Designing a minibinder against DinB

The starting design is a 70-residue minibinder that lays its third helix across the target, the damage-inducible protein DinB from Bacteroidota. Its first two helices and its tail gather around a neighboring target strand and loop.

Target sequence: MSIKDGFLVEMERETNSTRRILDRLKDEDLSFRPHEKSMSLGALAGHVVELHNWVSDALTKNDFNLATDYKPFRPSTVAELKEALDSGYKKNEQTLDAFPEEEWFNQWTMRVDSYVIGEMPKIAALRYVINNHLIHHRGQLTVYLRLLDIPVPGLYGPSADEQK

Starting binder: RDRAEERAMRLFEAIRKANGDDGGSEDDEDALYNFFQRFANDSDDDDDDDYDLDVLADILMTAARFFPRR

Computed backbone of the complex, before any changes:
Amino acid sequence: MSIKDGFLVEMERETNSTRRILDRLKDEDLSFRPHEKSMSLGALAGHVVELHNWVSDALTKNDFNLATDYKPFRPSTVAELKEALDSGYKKNEQTLDAFPEEEWFNQWTMRVDSYVIGEMPKIAALRYVINNHLIHHRGQLTVYLRLLDIPVPGLYGPSADEQK
Amino acid sequence: RDRAEERAMRLFEAIRKANGDDGGSEDDEDALYNFFQRFANDSDDDDDDDYDLDVLADILMTAARFFPRR
């Protein structure tokens, strides 16, 4: 059992959970904002999907320069969200499957050109910057679904919409 | 315009504070400032630039708060 085996299982299950959320959305839902200080549903969902895809888009580099390497994901449709999630998962699986054990302890640097934002081992980046972070935002999406009267899927356990 | 620039400057200062910067090299600070101004200016005057800055703030502050540079 290697470090990657645990993350591969987690990635598959969390990607499936995100897909269940996206399956509930319609294009007209993407403009919804619960508050003027909140992200739109489309922006928040796009952010969740792009964080999933940082496994391949960001962790394959030791040095992630936001000025050149980060392309904000701005989905216009639910189809774009789903396509990005599913194509990204295929790349992410190949990426982690190819990771040698020493890669997890290589330093990962997030910067904007010459300005270093933060530094951490790749294992910490995958845990905190990617997985915990996207899961936090995905939890916010379930509240957006409730506010729109969209049935909420069970992610870790059944939702009220699934038990009845 | 001015709201987007104000938000960009607040984010710039928040990152410097999280990193404990007392005024690093001018080139480093210019790079960060110019990056935020690029996102603020690309949106031109509507709330769509708030979307990009909100996402950037979220990403950058996660790294800066929990894994600051040394």

Every complex here is a computed model, and every binding outcome is a prediction drawn from such models. Each mutant is compared with the parent sequence, the best binder up to that point.

1. What does D21N+A31E+F35L do? Binder Asp21 hydrogen-bonds to target Tyr115, Ala31 grazes the adjoining loop, and Phe35 rests on target Leu66, Ala67 and Val112. Predicted affinity is about level, so the parent stays. Leu35 covers the same patch, suggesting that a ring is optional. Asn21 lets go of Tyr115, while Glu31 gains hydrogen bonds to the loop but brings its negative charge near target Asp113.

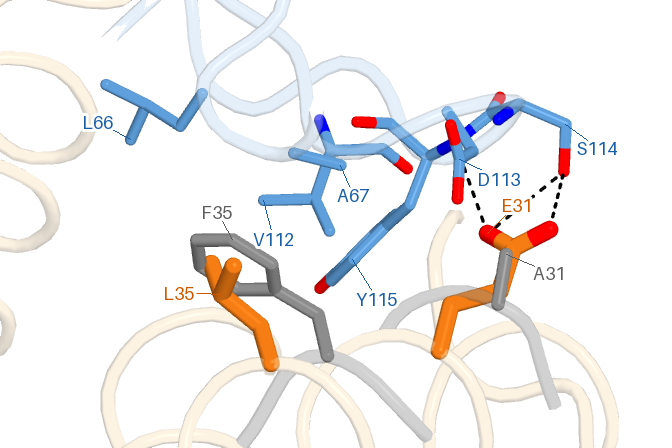
F35L and A31E near target Leu66, Val112 and Asp113, with old side chains gray, new ones orange and target residues blue. The close-ups each come from a single predicted structure, whose polar contacts are dashed; only those that persist from model to model count as bonds in the text.

2. How does Y51D+F67H fare? Binder Tyr51 lies against target Ala43 and Arg74, while Phe67 meets target Met120, Ala124 and Tyr128 and pairs backbones with Glu119. The mutant is predicted to bind more tightly and becomes the parent. Asp51 forms a salt bridge with target Arg33 and hydrogen-bonds to Ser40, and His67 bonds to the target backbone at Val116 and Ile117. The charge pairing plausibly helps, though neither substitution is tested alone.

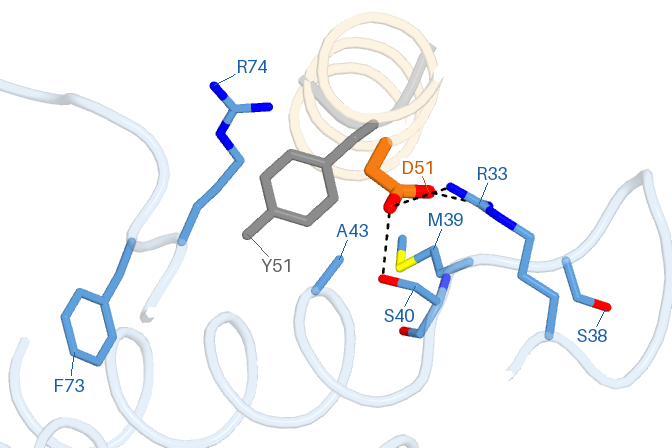
Y51D beside target Arg33, Ser40, Ala43 and Arg74.

3. What follows from E29D+F66Y? Binder Glu29 skims target Tyr115, and Phe66 sits against target Met120 and Tyr128, its backbone bonded to Glu119. Predicted binding hardly changes, and the parent is kept. Asp29 remains peripheral. Tyr66 loses the backbone bond but also reaches target Ala124, so either ring appears to fit.

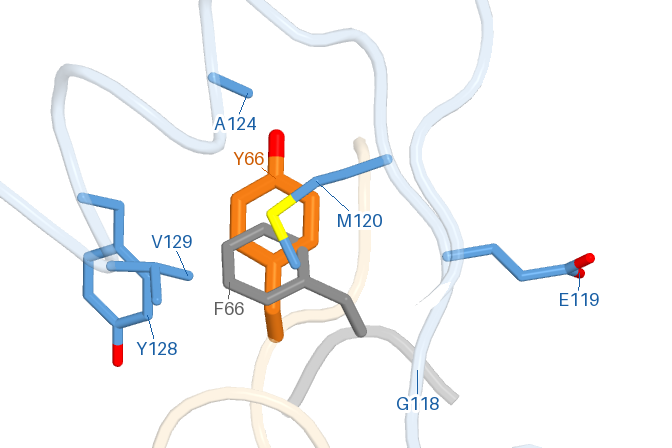
F66Y among target Glu119, Met120, Ala124 and Tyr128.

4. What is the effect of R16N+A63P? Binder Arg16 brushes target Tyr115, and Ala63, in the third helix, contacts target Met110. The mutant is far inferior by the score and is dropped. The model cannot place it reliably, so its contacts are unknown. Proline lacks the amide hydrogen that a helix needs, making distortion at position 63 the likeliest cause.

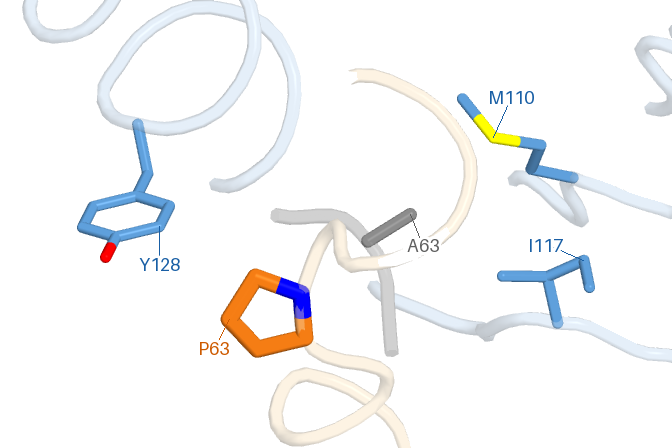
A63P overlaid on the parent's pose, near target Met110, Ile117 and Tyr128.

5. How does D28N+D58V compare? Binder Asp28 hydrogen-bonds to target Ser114, and Asp58 to target His47, His133 and His137. Predicted affinity falls, so the parent remains. Both replacements still touch the target, but those hydrogen bonds disappear. Valine cannot satisfy the polar histidine cluster, which is probably the main cost.

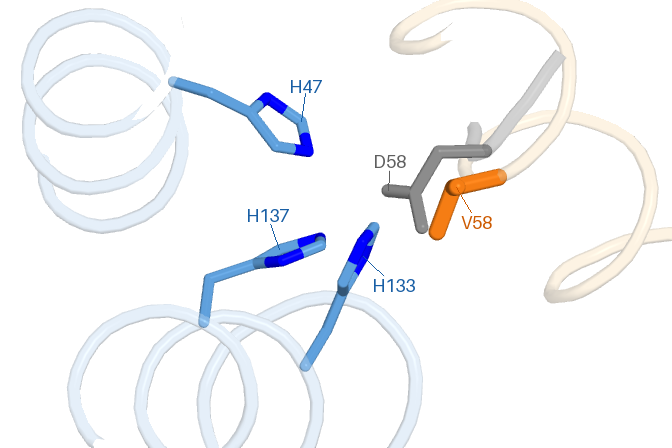
D58V facing target His47, His133 and His137.

6. What happens with D27L+D48I+D51T+A64L? Binder Asp48 and Asp51 form salt bridges with target Arg74 and Arg33 respectively, while Asp27 and Ala64 lie at the fringe. The predicted effect is negative, and the mutant is set aside. Both bridges vanish, and Thr51 retains only target Ala43. Leu64 gains contact with target Ile117, apparently too little to repay the lost polar interactions.

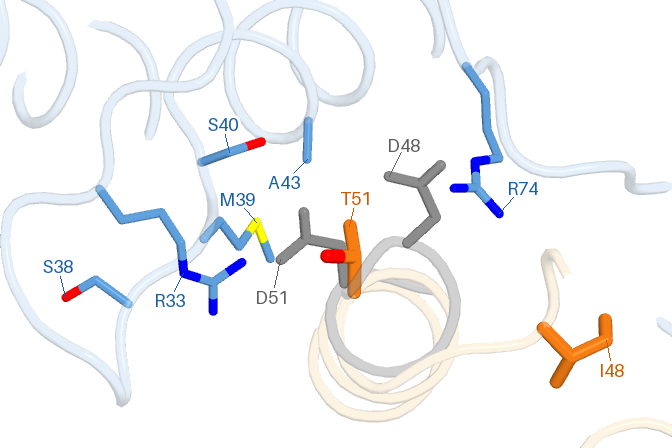
D51T and D48I near target Arg33, Ser40 and Arg74.

7. Where does D51S+V55N lead? Binder Asp51 engages target Arg33 and Ser40, and Val55 leans on target Met39 and His47. Predicted binding is weaker, leaving the parent in place. Ser51 scarcely reaches its neighbors, and binder Asp48 loses its bridge to target Arg74. Asn55 keeps valine's contacts, which points toward the shortened side chain at 51 without proving it responsible.

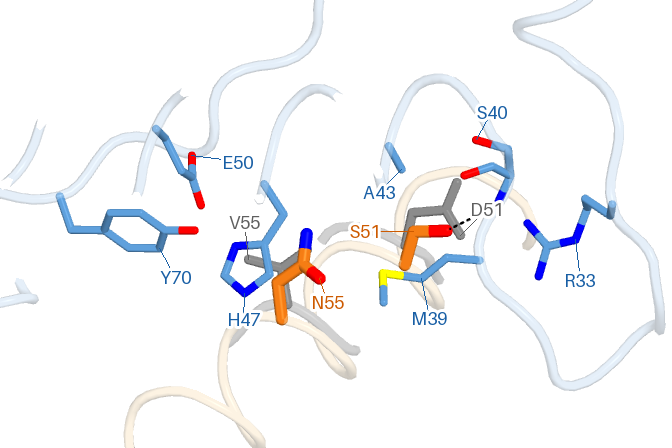
D51S and V55N near target Arg33, Met39, Ser40 and His47.

8. What comes of N19T+D42G+D48Q? Binder Asn19 hydrogen-bonds to target Tyr115, Asp42 has no lasting partner, and Asp48 forms a salt bridge with target Arg74. Predicted affinity rises, and all three substitutions carry forward. Thr19 keeps the hydrogen bond and adds contact with target Ile117, perhaps because it offers both a hydroxyl and a methyl group. Gln48 merely rests against Arg74, so that bridge seems dispensable.

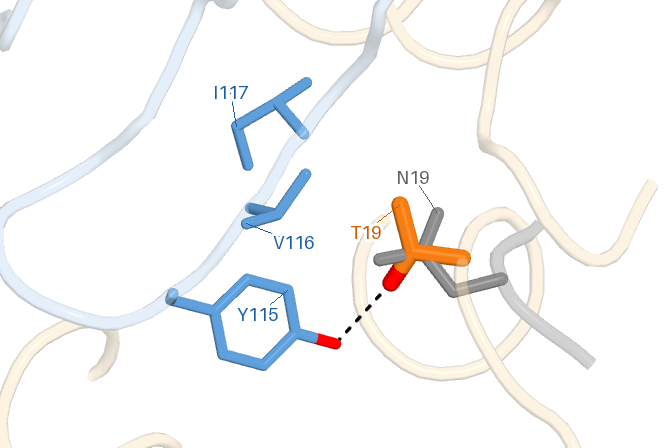
N19T beside target Tyr115, Val116 and Ile117.

9. What does D51N+L60M+P68N bring? Binder Asp51 pairs with target Arg33, Leu60 contacts target Leu66 and Ile117, and Pro68 lies on target Val116 and Glu119. The score is essentially unchanged, and the parent stands. Met60 keeps leucine's partners, while Asn68 disengages. Asn51 hydrogen-bonds to target Arg33 and Ser40, suggesting that polar reach can stand in for charge here.

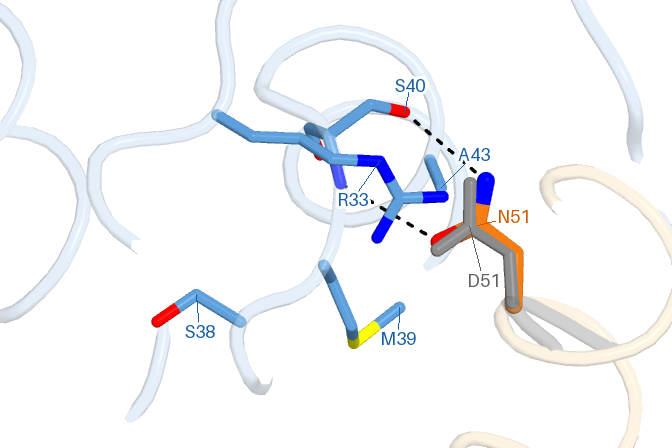
D51N near target Arg33, Ser40 and Ala43.

10. What about F39I+L60M? Binder Phe39 touches target Pro72, and Leu60 sits between target Leu66 and Ile117. The predicted effect is positive, making this the new parent. Ile39 leaves the interface, binder Asp52 meets Pro72, and Met60 extends to target Val112. Flexible methionine may suit this hydrophobic patch, but it came with no net gain in the previous mutant, so the credit is uncertain.

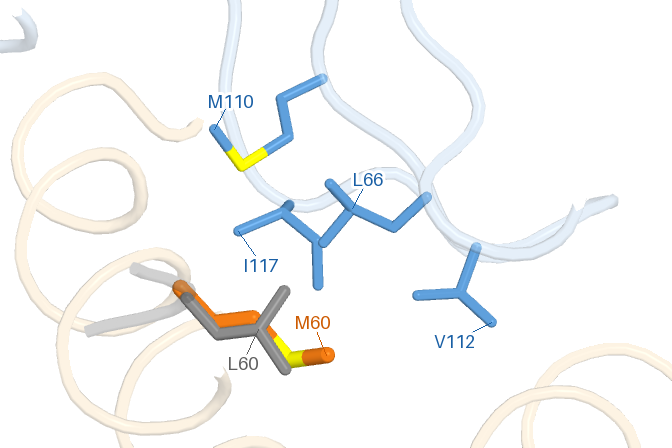
L60M among target Leu66, Met110, Val112 and Ile117.

11. How does D27L+L56F+I59L+H67N perform? Binder Asp27 is peripheral, Leu56 contacts target Tyr70 and Pro72, Ile59 nestles among target His47, Trp54, Tyr70 and Met110, and His67 bonds to the backbone of target Val116. Predicted affinity holds about steady, and nothing is adopted. Phe56 gains target Leu66, Leu59 loses Met110, and Asn67 still bonds to the backbone. These similar replacements may be tolerated or may offset one another.

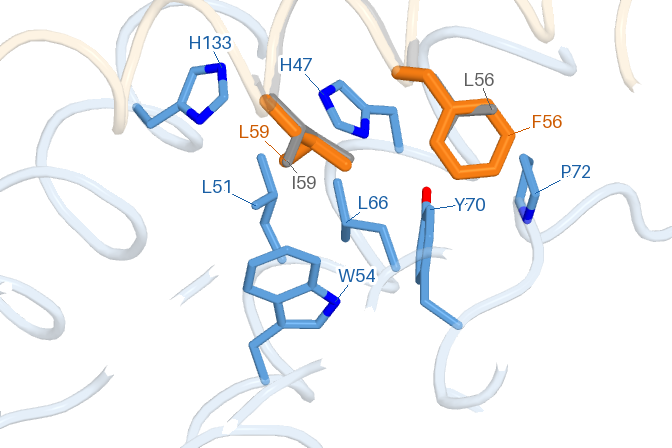
I59L and L56F near target His47, Trp54, Leu66 and Tyr70.

12. What results from D51Q+V55W+D58W+I59M? Binder Asp51 pairs with target Arg33, Val55 and Ile59 flank target His47, and Asp58 bonds to the histidine cluster. The mutant is predicted to bind much more weakly and is discarded. Trp55 gains contacts, including hydrogen bonds to target His47 and Glu50. However, Gln51 loses Arg33, Trp58 makes no hydrogen bonds to the histidines, and Met59 gives up target His47 and Met110. Added bulk seems a poor substitute for matched polar groups.

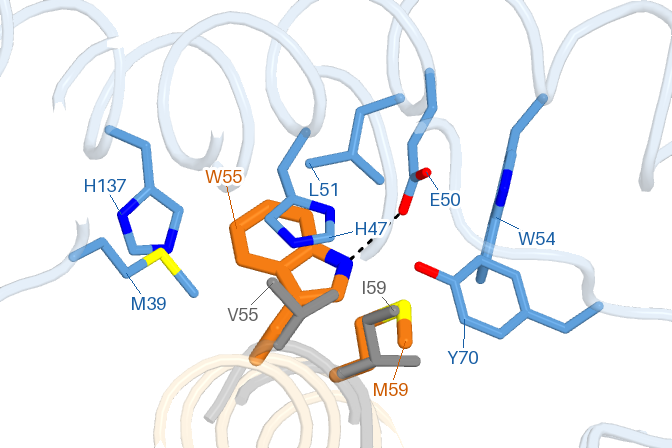
I59M and V55W near target His47, Glu50, Trp54 and Tyr70.

13. What changes with D21G+D28A+D49A+R70Q? Binder Asp28 hydrogen-bonds to target Ser114, Asp49 grazes target Arg74, and Asp21 and Arg70 have no stable partners. This mutant is superior by the score and takes over as parent. Ala28 trades the hydrogen bond for contact with target Tyr115 alongside Ser114. Binder Glu29 also settles against Tyr115, and Thr62 against target His133. Trimming surplus negative charge may help, but the contacts do not single out a cause.

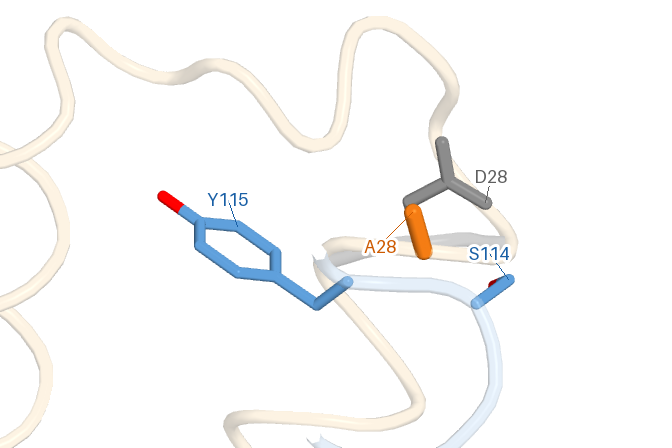
D28A beside target Ser114 and Tyr115.

14. What does D27N+L32R+L56I yield? Binder Asp27 skims target Ser114, Leu32 lies against target Val112 and Tyr115, and Leu56 meets target Tyr70. Predicted affinity drops, and the parent is retained. Ile56 keeps Tyr70, but Arg32 loses Val112, and neighboring binder residues 28 and 29 lose contacts with the loop. A charged side chain probably suits this hydrophobic spot poorly.

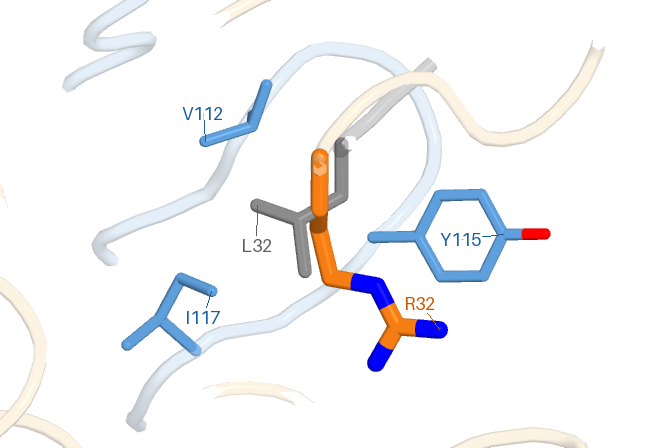
L32R near target Val112, Tyr115 and Ile117.

15. How does D51E+D52G+F66L+H67N turn out? Binder Asp51 and Asp52 pair with target Arg33 and Arg74 respectively, while Phe66 and His67 bond to the target strand's backbone. Weaker binding is predicted, so the parent continues. Glu51 preserves its salt bridge, but Gly52 cannot make one and may loosen the helix. Leu66 and Asn67 of the binder also lose the backbone bonds, so the cost is probably shared.

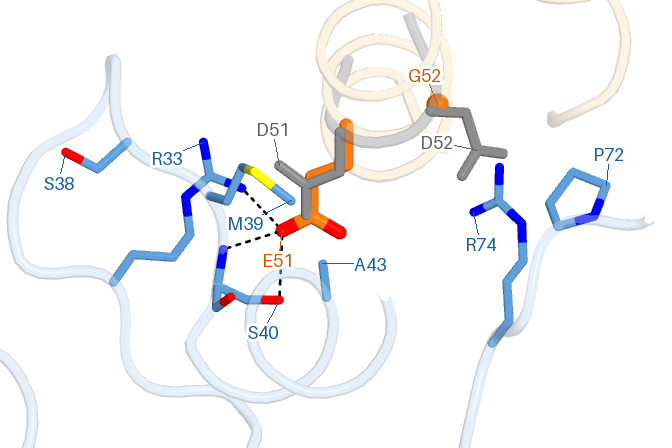
D51E and D52G near target Arg33, Ser40, Pro72 and Arg74.

16. What does E29Q+A63V do? Binder Glu29 rests on target Tyr115, and Ala63 on target Met110. Predicted binding stays much the same, and the parent is unchanged. Gln29 keeps its contact, while Val63 also reaches target Ile117, Gly118, Met120 and Val129. Binder Phe66 and His67 lose their earlier backbone bonds, and although His67 finds another, this shift may cancel the benefit of filling the space.

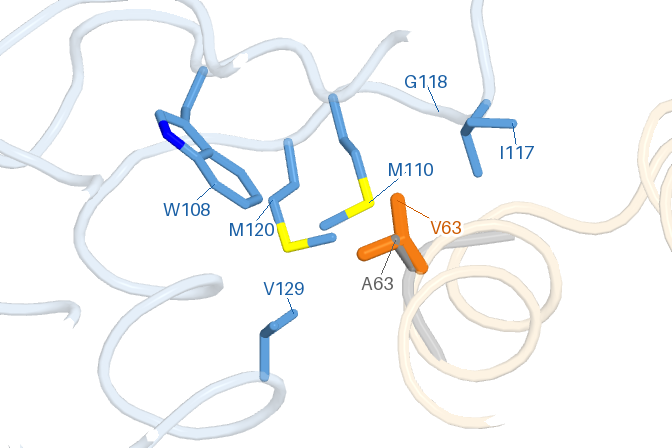
A63V among target Met110, Ile117, Met120 and Val129.

The best design overall is mutant 13, which carries N19T+D21G+D28A+F39I+D42G+D48Q+D49A+Y51D+L60M+F67H+R70Q. It is predicted to bind far more tightly than the starting design, and its interface is modeled with confidence.

Final binder: RDRAEERAMRLFEAIRKATGGDGGSEDAEDALYNFFQRIANGSDDDDQADDDLDVLADIMMTAARFHPRQ

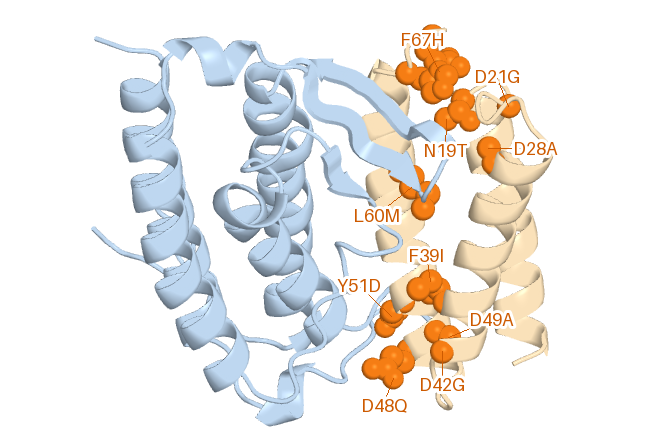
The final complex, with the target pale blue, the binder pale orange and side chains that differ from the start as orange spheres.

For this target, the predictions favor a third helix with well-placed acidic groups: binder Asp58 at target His47, His133 and His137, Asp51 at target Arg33 and Ser40, and Asp52 at target Arg74. Asparagine appears tolerable at 51. Around these, they favor hydrophobic side chains at binder positions 55, 56, 59 and 60, a small one at 63, and leucine at 32 with phenylalanine or leucine at 35 against target Val112. At the edges, binder Thr19 and Ala28 suit target Tyr115, while an aromatic ring at 66 and histidine at 67 accompany close contact with the target strand.

The predictions disfavor proline at binder position 63, hydrophobic replacements at 58, serine or threonine at 51, glycine at 52 and arginine at 32. Each was tried alongside other substitutions, so these cautions remain inferences.